# Designing a minibinder against a bacterial cytidyltransferase-like protein

A proline at the start of a helix is the landmark of this site on a bacterial cytidyltransferase-like domain-containing protein. Leucine, isoleucine and valine lie nearby, along with several charged residues. Every binding effect described here is a computational prediction, and the structures too are computed rather than measured.

Target sequence: MKVLTFGTFDNLHPGHIAYLSEAADMGDVTIIVARDQNVEHIKGRVPEGNEQERLLALEEVFPDATVVLGDNEDYLKPVRDAAPDVILMGYDQKLPPGVTEEDLPCPVQRAAAYNPEEYKSSLRRENG

Starting binder, 71 residues: MEEEVRKAFEEFKRELERLLGKRFEMKIINRGDFYVANFYRKGSKKRYRAVYEEDENEGEPAFVYLFLRLR

Structure prediction before any mutation:
Amino acid sequence: MKVLTFGTFDNLHPGHIAYLSEAADMGDVTIIVARDQNVEHIKGRVPEGNEQERLLALEEVFPDATVVLGDNEDYLKPVRDAAPDVILMGYDQKLPPGVTEEDLPCPVQRAAAYNPEEYKSSLRRENG
Amino acid sequence: MEEEVRKAFEEFKRELERLLGKRFEMKIINRGDFYVANFYRKGSKKRYRAVYEEDENEGEPAFVYLFLRLR
Repeated sequence: MKVLTFGTFDNLHPGHIAYLSEAADMGDVTIIVARDQNVEHIKGRVPEGNEQERLLALEEVFPDATVVLGDNEDYLKPVRDAAPDVILMGYDQKLPPGVTEEDLPCPVQRAAAYNPEEYKSSLRRENG
Repeated sequence: MEEEVRKAFEEFKRELERLLGKRFEMKIINRGDFYVANFYRKGSKKRYRAVYEEDENEGEPAFVYLFLRLR
């Protein structure tokens, strides 16, 4: 099963890890990393980590994932190239400007909301 | 700090091994603001992951475990 994810992944944090780990549990993951130019265009500011730094960080944490850079002109090009069976989006993630779910070549699913209190419970119960 | 982090992930590894009845290798990745540990077996693409970060409100190191469901 081929799973597609995408995002900026700037300043990688535990919420990103949870989201991408859920994708990895579903199958073979492709992670599309937004290009610096596209992030600046959409958000009005450059990422703190450049696209290569953000890509390398993901490859380190997820060595079995396929990590690729997005396309500066066509948000759907890397989606088509990956030919996924499903796209996993973050629970509150938005599609890129001008892209709707009808434009996507496969179904979309949403990841669980990241809640750190759910993940901390075992250690906190032990009275440290 | 790194020694504390390693001990914490080793505890998690032992619990994971007990739960699943399998032995795992572990790799720790330092992300600056937090640590990630990958738990894996040779020849398998299946990874379990845990996260360690400091709890700002308590002023002492604390765990955040990320336990993902098996498929």

Each mutant is made from the running best and compared with it.

## 1. Arg31→Met

The binder's loop residue Arg31 forms a salt bridge with target Glu60. Methionine here is predicted to improve binding and is carried forward. Met31 rests against target Leu12 and Val61, suggesting that covering these nonpolar side chains is worth more than the charge pair.

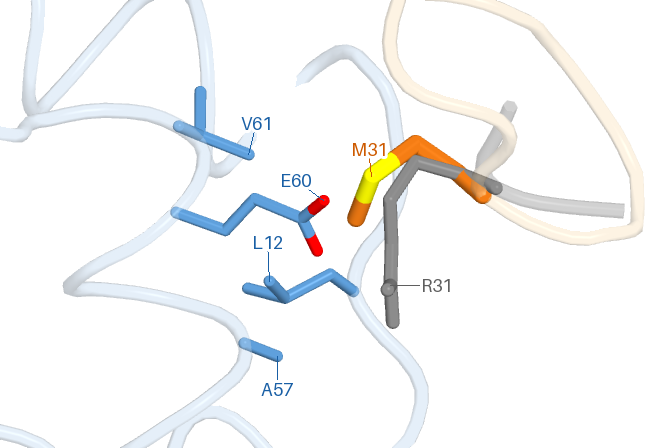
Arg31→Met, with the old side chain gray, the new one orange, and target Leu12, Ala57, Glu60 and Val61 blue. Only one of the repeated predictions is pictured each time, with dashes for its possible hydrogen bonds; the text goes by what most predictions agree on, which may be fewer bonds.

## 2. Arg47→Val/Leu68→Arg

In the binder's loops, Arg47 touches target Pro63 and pairs with Asp64, while Leu68 lies against target Ser21. The mutant ranks better and becomes the running best. Val47 keeps contact with target Asp64, and Arg68 grazes target Asp25. As the binder shifts, its Arg49 takes over the Asp64 salt bridge and its Val36 reaches target Val61. This rearrangement may explain the gain, though neither edit is isolated.

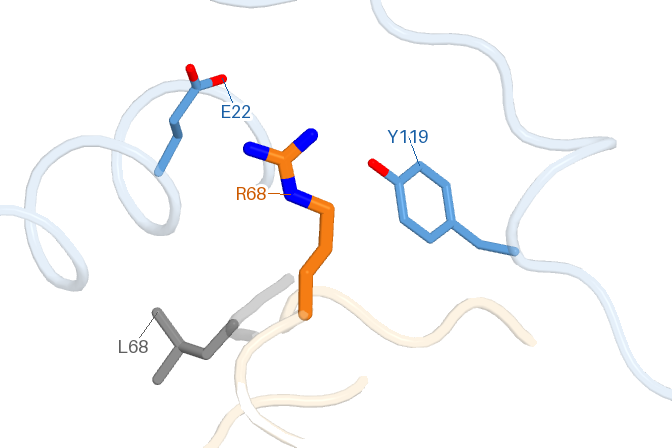
Leu68→Arg with target Glu22 and Tyr119, the old binder overlaid on the new pose.

## 3. Lys7→His/Phe34→Asn

Lys7, in the binder's first helix, has no lasting target contact, whereas its loop residue Phe34 covers target Leu12, His13, Pro14 and Ile17. This pair scores far below the running best. Asn34 only brushes the first three, and the binder moves. A small polar amide probably cannot replace a ring on this largely nonpolar patch.

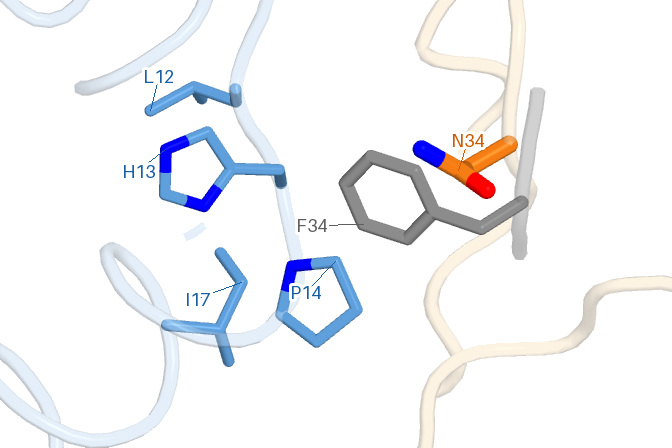
Phe34→Asn with target Leu12, His13, Pro14 and Ile17.

## 4. Lys46→Tyr

Lys46 sits in a binder loop without a steady partner. The calculation disfavors tyrosine. Tyr46 finds no partner either, and in the shifted pose binder Val47 and Arg49 let go of target Asp64. Leaving that aspartate uncovered may outweigh new contacts with target Ser21 and Tyr119.

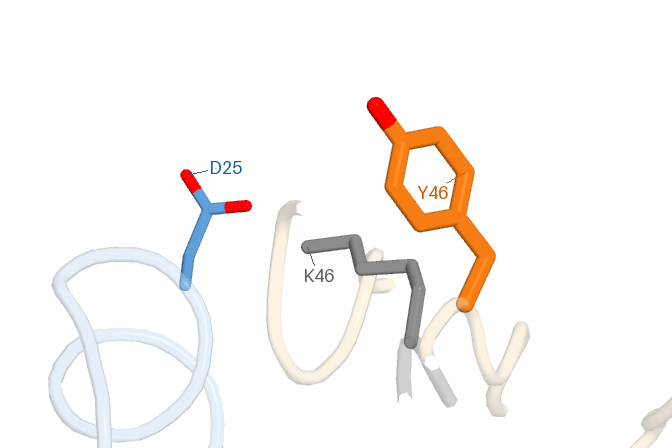
Lys46→Tyr with target Asp25.

## 5. Glu53→Gln/Tyr65→Arg

Glu53, on the binder's third strand, grazes target Pro14 and Tyr114; Tyr65, on the fourth, grazes target Tyr119. The mutant ranks about level and is not kept. Gln53 remains peripheral, while Arg65 lies against Tyr119. Binder Phe67 replaces Leu66 on target Ile17 and Ala18, so gains and losses may cancel.

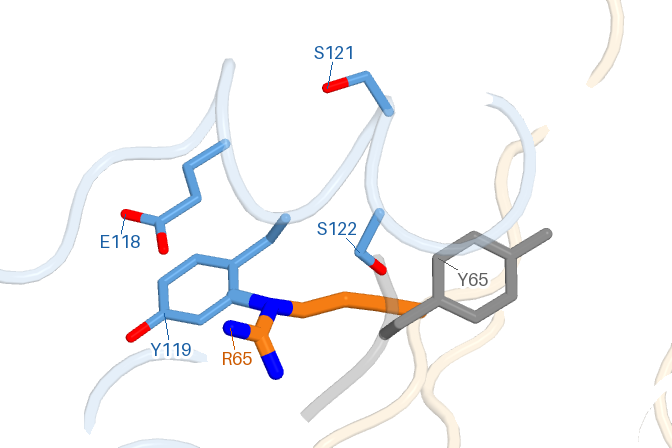
Tyr65→Arg with target Glu118, Tyr119, Ser121 and Ser122.

## 6. Tyr52→Gln

Tyr52, on the binder's third strand, makes no stable contact with the target. Predicted binding is essentially unchanged, and tyrosine stays. Gln52 also remains out of the interface, which probably explains the indifference, although binder Glu53 gains a hydrogen bond to target Tyr114.

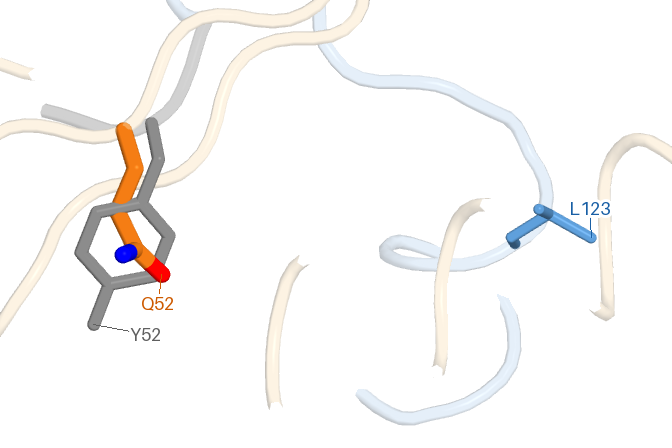
Tyr52→Gln with target Leu123.

## 7. Tyr65→Pro

Binder Tyr65 only brushes target Tyr119. Proline scores on a par with it and is not adopted. Pro65 has no steady partner, suggesting that this position contributes little in the current pose.

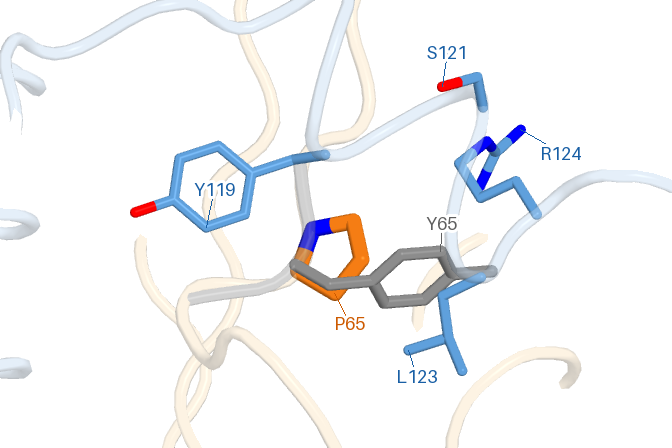
Tyr65→Pro with target Tyr119, Ser121, Leu123 and Arg124.

## 8. Lys46→Ile

Binder Lys46 has no lasting hold on the target. With isoleucine the ranking hardly moves, so lysine remains. Ile46 meets target Pro63 and makes a backbone hydrogen bond to Asp64. As in mutant 4, binder Val47 and Arg49 lose Asp64, but here Ile46 and Lys45 engage it instead, which may offset the loss.

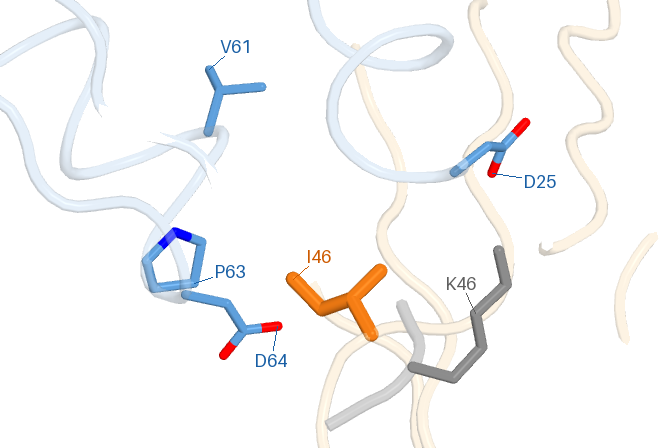
Lys46→Ile with target Asp25, Val61, Pro63 and Asp64.

## 9. Glu53→Leu/Arg68→Lys

Binder Glu53 lightly touches target Pro14 and Tyr114, and binder Arg68 just reaches target Asp25. The calculation has no clear preference, and the running best stands. Leu53 settles on Pro14 as binder Val51 leaves it, perhaps an even trade. Lys68 forms a salt bridge with target Glu22, without an evident net benefit.

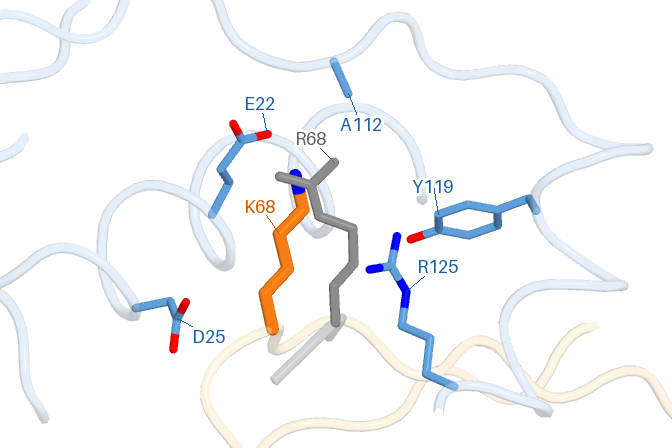
Arg68→Lys with target Glu22, Asp25, Ala112, Tyr119 and Arg125.

## 10. Glu53→Lys

This edit reverses the charge of binder Glu53, at the edge of target Pro14 and Tyr114. It scores about the same and is left behind. Lys53 leans on Pro14, and charge here seems unimportant in this pose.

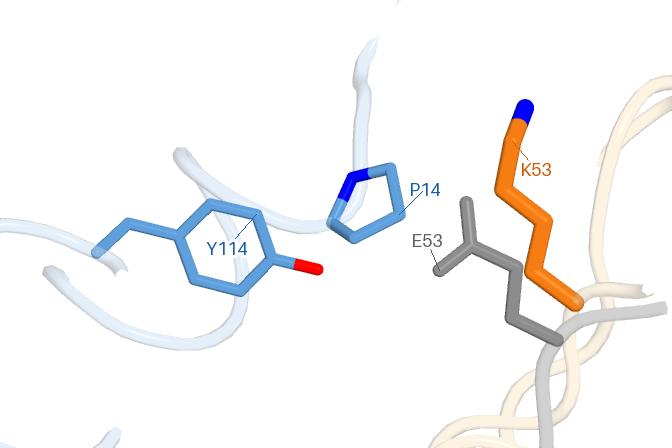
Glu53→Lys with target Pro14 and Tyr114.

## 11. Ile29→Tyr/Arg68→Glu

Ile29, on the binder's first strand, rests on target Glu60 and Val61; binder Arg68 skims target Asp25. Together the edits are predicted to impair binding. Tyr29 keeps both contacts and hydrogen-bonds to the Glu60 backbone, but Glu68 brings negative charge close to Asp25, and binder Leu66 slips off target Ile17. Repulsion is a plausible cause, though the bulkier tyrosine may contribute.

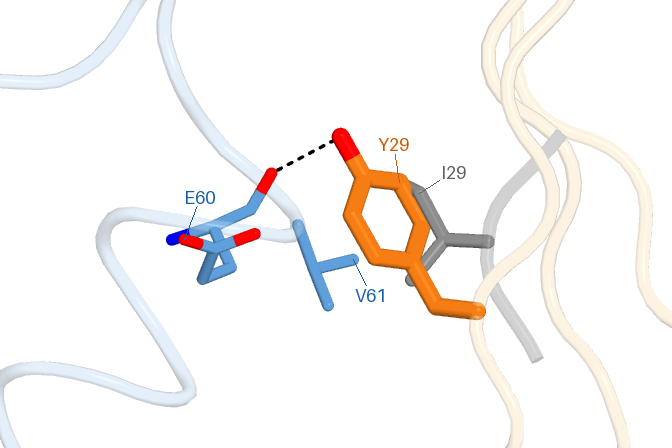
Ile29→Tyr with target Glu60 and Val61.

## 12. Lys7→Leu/Val51→Glu

Binder Lys7 lacks a steady partner, while Val51, on the third strand, sits against target Pro14 and Ile17. The mutant underperforms by a wide margin in silico. No reliable pose emerges, so new contacts cannot be read. The likely problem is a carboxylate forced against nonpolar side chains.

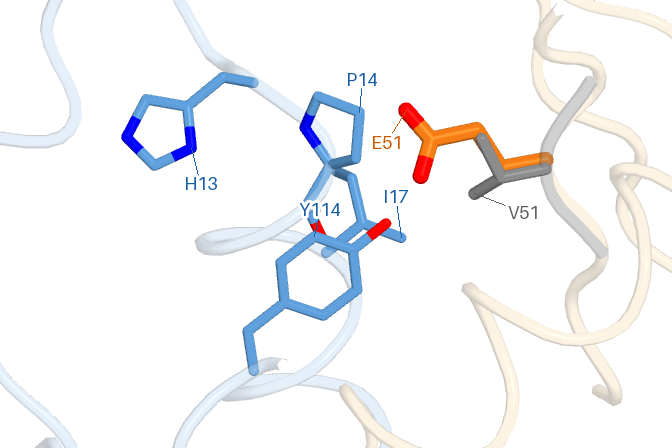
Val51→Glu overlaid on the earlier pose, with target His13, Pro14, Ile17 and Tyr114.

## 13. Val51→Arg/Leu66→Phe

Binder Val51 contacts target Pro14 and Ile17, and Leu66, on the binder's fourth strand, contacts target Ile17 and Ala18. This combination ranks far worse. Again the binder cannot be placed with confidence. Both charges at position 51 accompany large losses, suggesting that the spot suits a compact nonpolar residue, although each comes with a second edit.

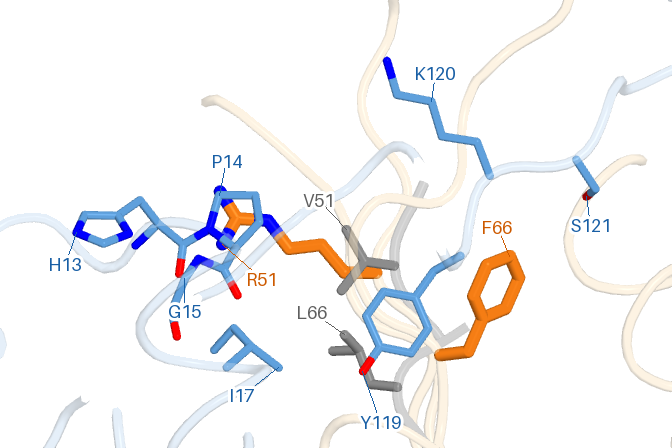
Val51→Arg/Leu66→Phe overlaid on the earlier pose, with target residues including Pro14, Ile17 and Tyr119.

## 14. Phe34→Tyr/Val47→Tyr

Binder Phe34 spans target Leu12, His13, Pro14 and Ile17, and binder Val47 touches target Asp64. The result is a near tie in silico, and neither edit is kept. Tyr34 covers the same patch and adds hydrogen bonds to the Leu12 and His13 backbone, while Tyr47 meets target Pro63 and Asp64. The contrast with Asn34 suggests that the ring is what matters.

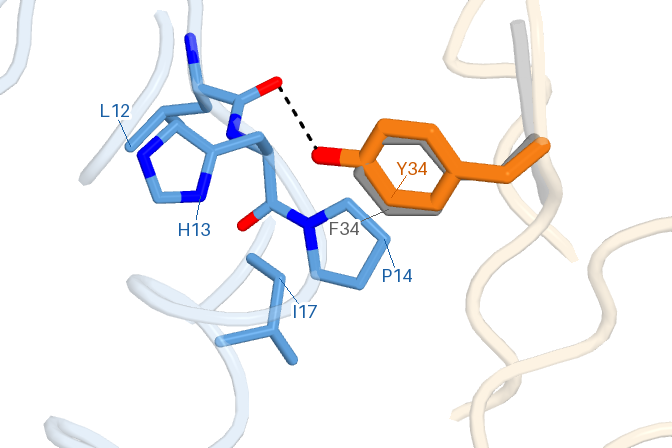
Phe34→Tyr with target Leu12, His13, Pro14 and Ile17.

## 15. Arg69→Asn

The binder's loop residue Arg69 forms a salt bridge with target Asp25. Asparagine is neither favored nor disfavored, and arginine stays. Asn69 makes only glancing contact with Asp25, so the bridge appears dispensable, as charge pairs exposed to water often are.

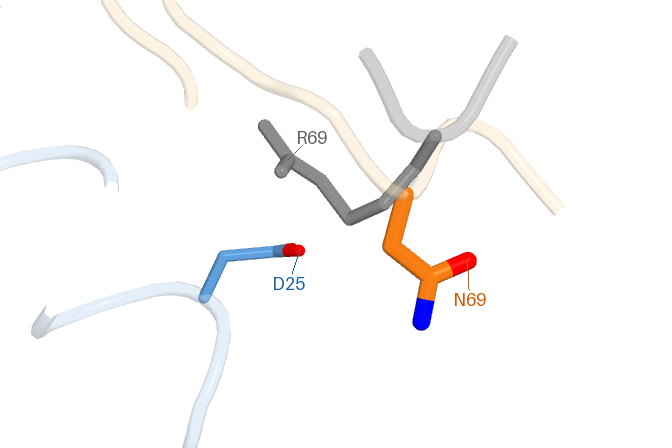
Arg69→Asn with target Asp25.

## 16. Lys7→His

Binder Lys7, which has no stable target contact, now changes alone. The mutant scores level with the running best and is set aside. His7 is equally unengaged. This points to Phe34→Asn as the source of the large loss in mutant 3.

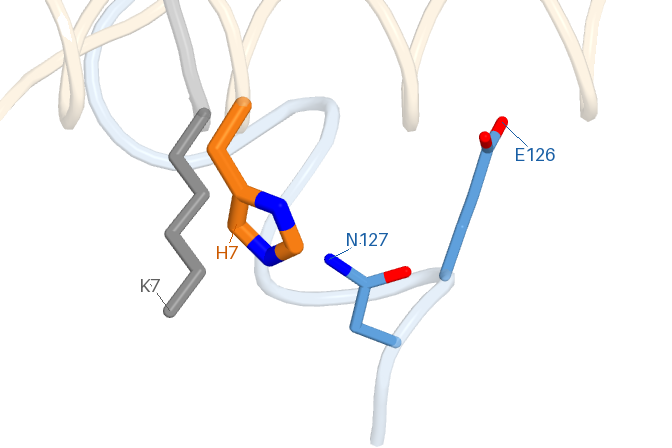
Lys7→His with target Glu126 and Asn127.

## 17. Leu66→Phe/Phe67→Ile

Binder Leu66 lies on target Ile17 and Ala18, while the adjacent loop residue Phe67 grazes target Asp25. The mutant scores far above the running best and replaces it. Ile67 now covers Ile17 and Ala18, and Phe66 only brushes target Tyr119.

The binder shifts, and its Val51 loses target Ile17. Its Glu53 and Asp55 gain salt bridges with target Lys120 and Arg124 respectively, and its Phe63 also meets Lys120. The branched isoleucine may fit the target helix in a way that brings these partners together, but neither edit can be credited alone.

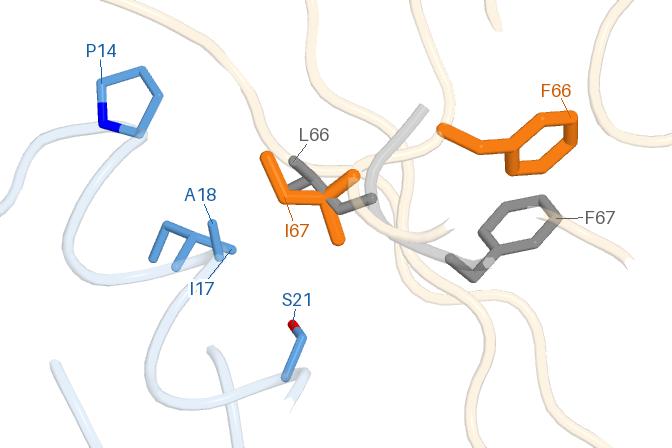
Leu66→Phe/Phe67→Ile with target Pro14, Ile17, Ala18 and Ser21, the old binder overlaid on the new pose.

## What this target wants

Mutant 17 is the overall best, carrying Arg31→Met/Arg47→Val/Leu66→Phe/Phe67→Ile/Leu68→Arg. It ranks far better than the start, and its interface is predicted with confidence.

Final sequence: MEEEVRKAFEEFKRELERLLGKRFEMKIINMGDFYVANFYRKGSKKVYRAVYEEDENEGEPAFVYFIRRLR

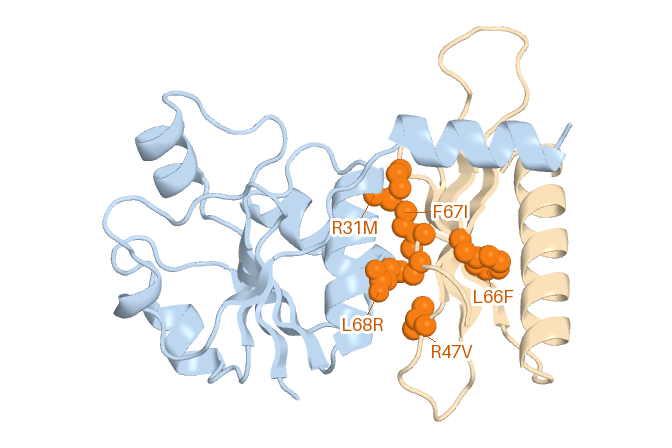
The final complex, with the target pale blue, the binder pale orange, and side chains that differ from the start as orange spheres.

The predictions favor a nonpolar center. An aromatic ring at binder position 34 covers target Pro14 and its neighbors, Met31 covers target Leu12 and Val61, and Ile29 rests on target Glu60 and Val61. A hydrophobic residue, Ile67 in the best design, meets target Ile17 and Ala18. Binder Asn38 and Arg49 add hydrogen bonds to the target's Val61 backbone.

Around this center, the favored design matches charges. Binder Lys46, Arg49 and Arg68 face the target's acidic Glu22, Asp25 and Asp64, while binder Glu53 and Asp55 face target Lys120 and Arg124. The binder's Phe63 and Tyr65 rings lie along the target helix bearing those basic residues. An individual salt bridge can nevertheless count for little.

The predictions argue against a small polar residue at binder position 34 and against tyrosine at 46. Less certainly, because the evidence comes from paired edits, they disfavor either charge at 51 and an acid at 68 beside target Asp25.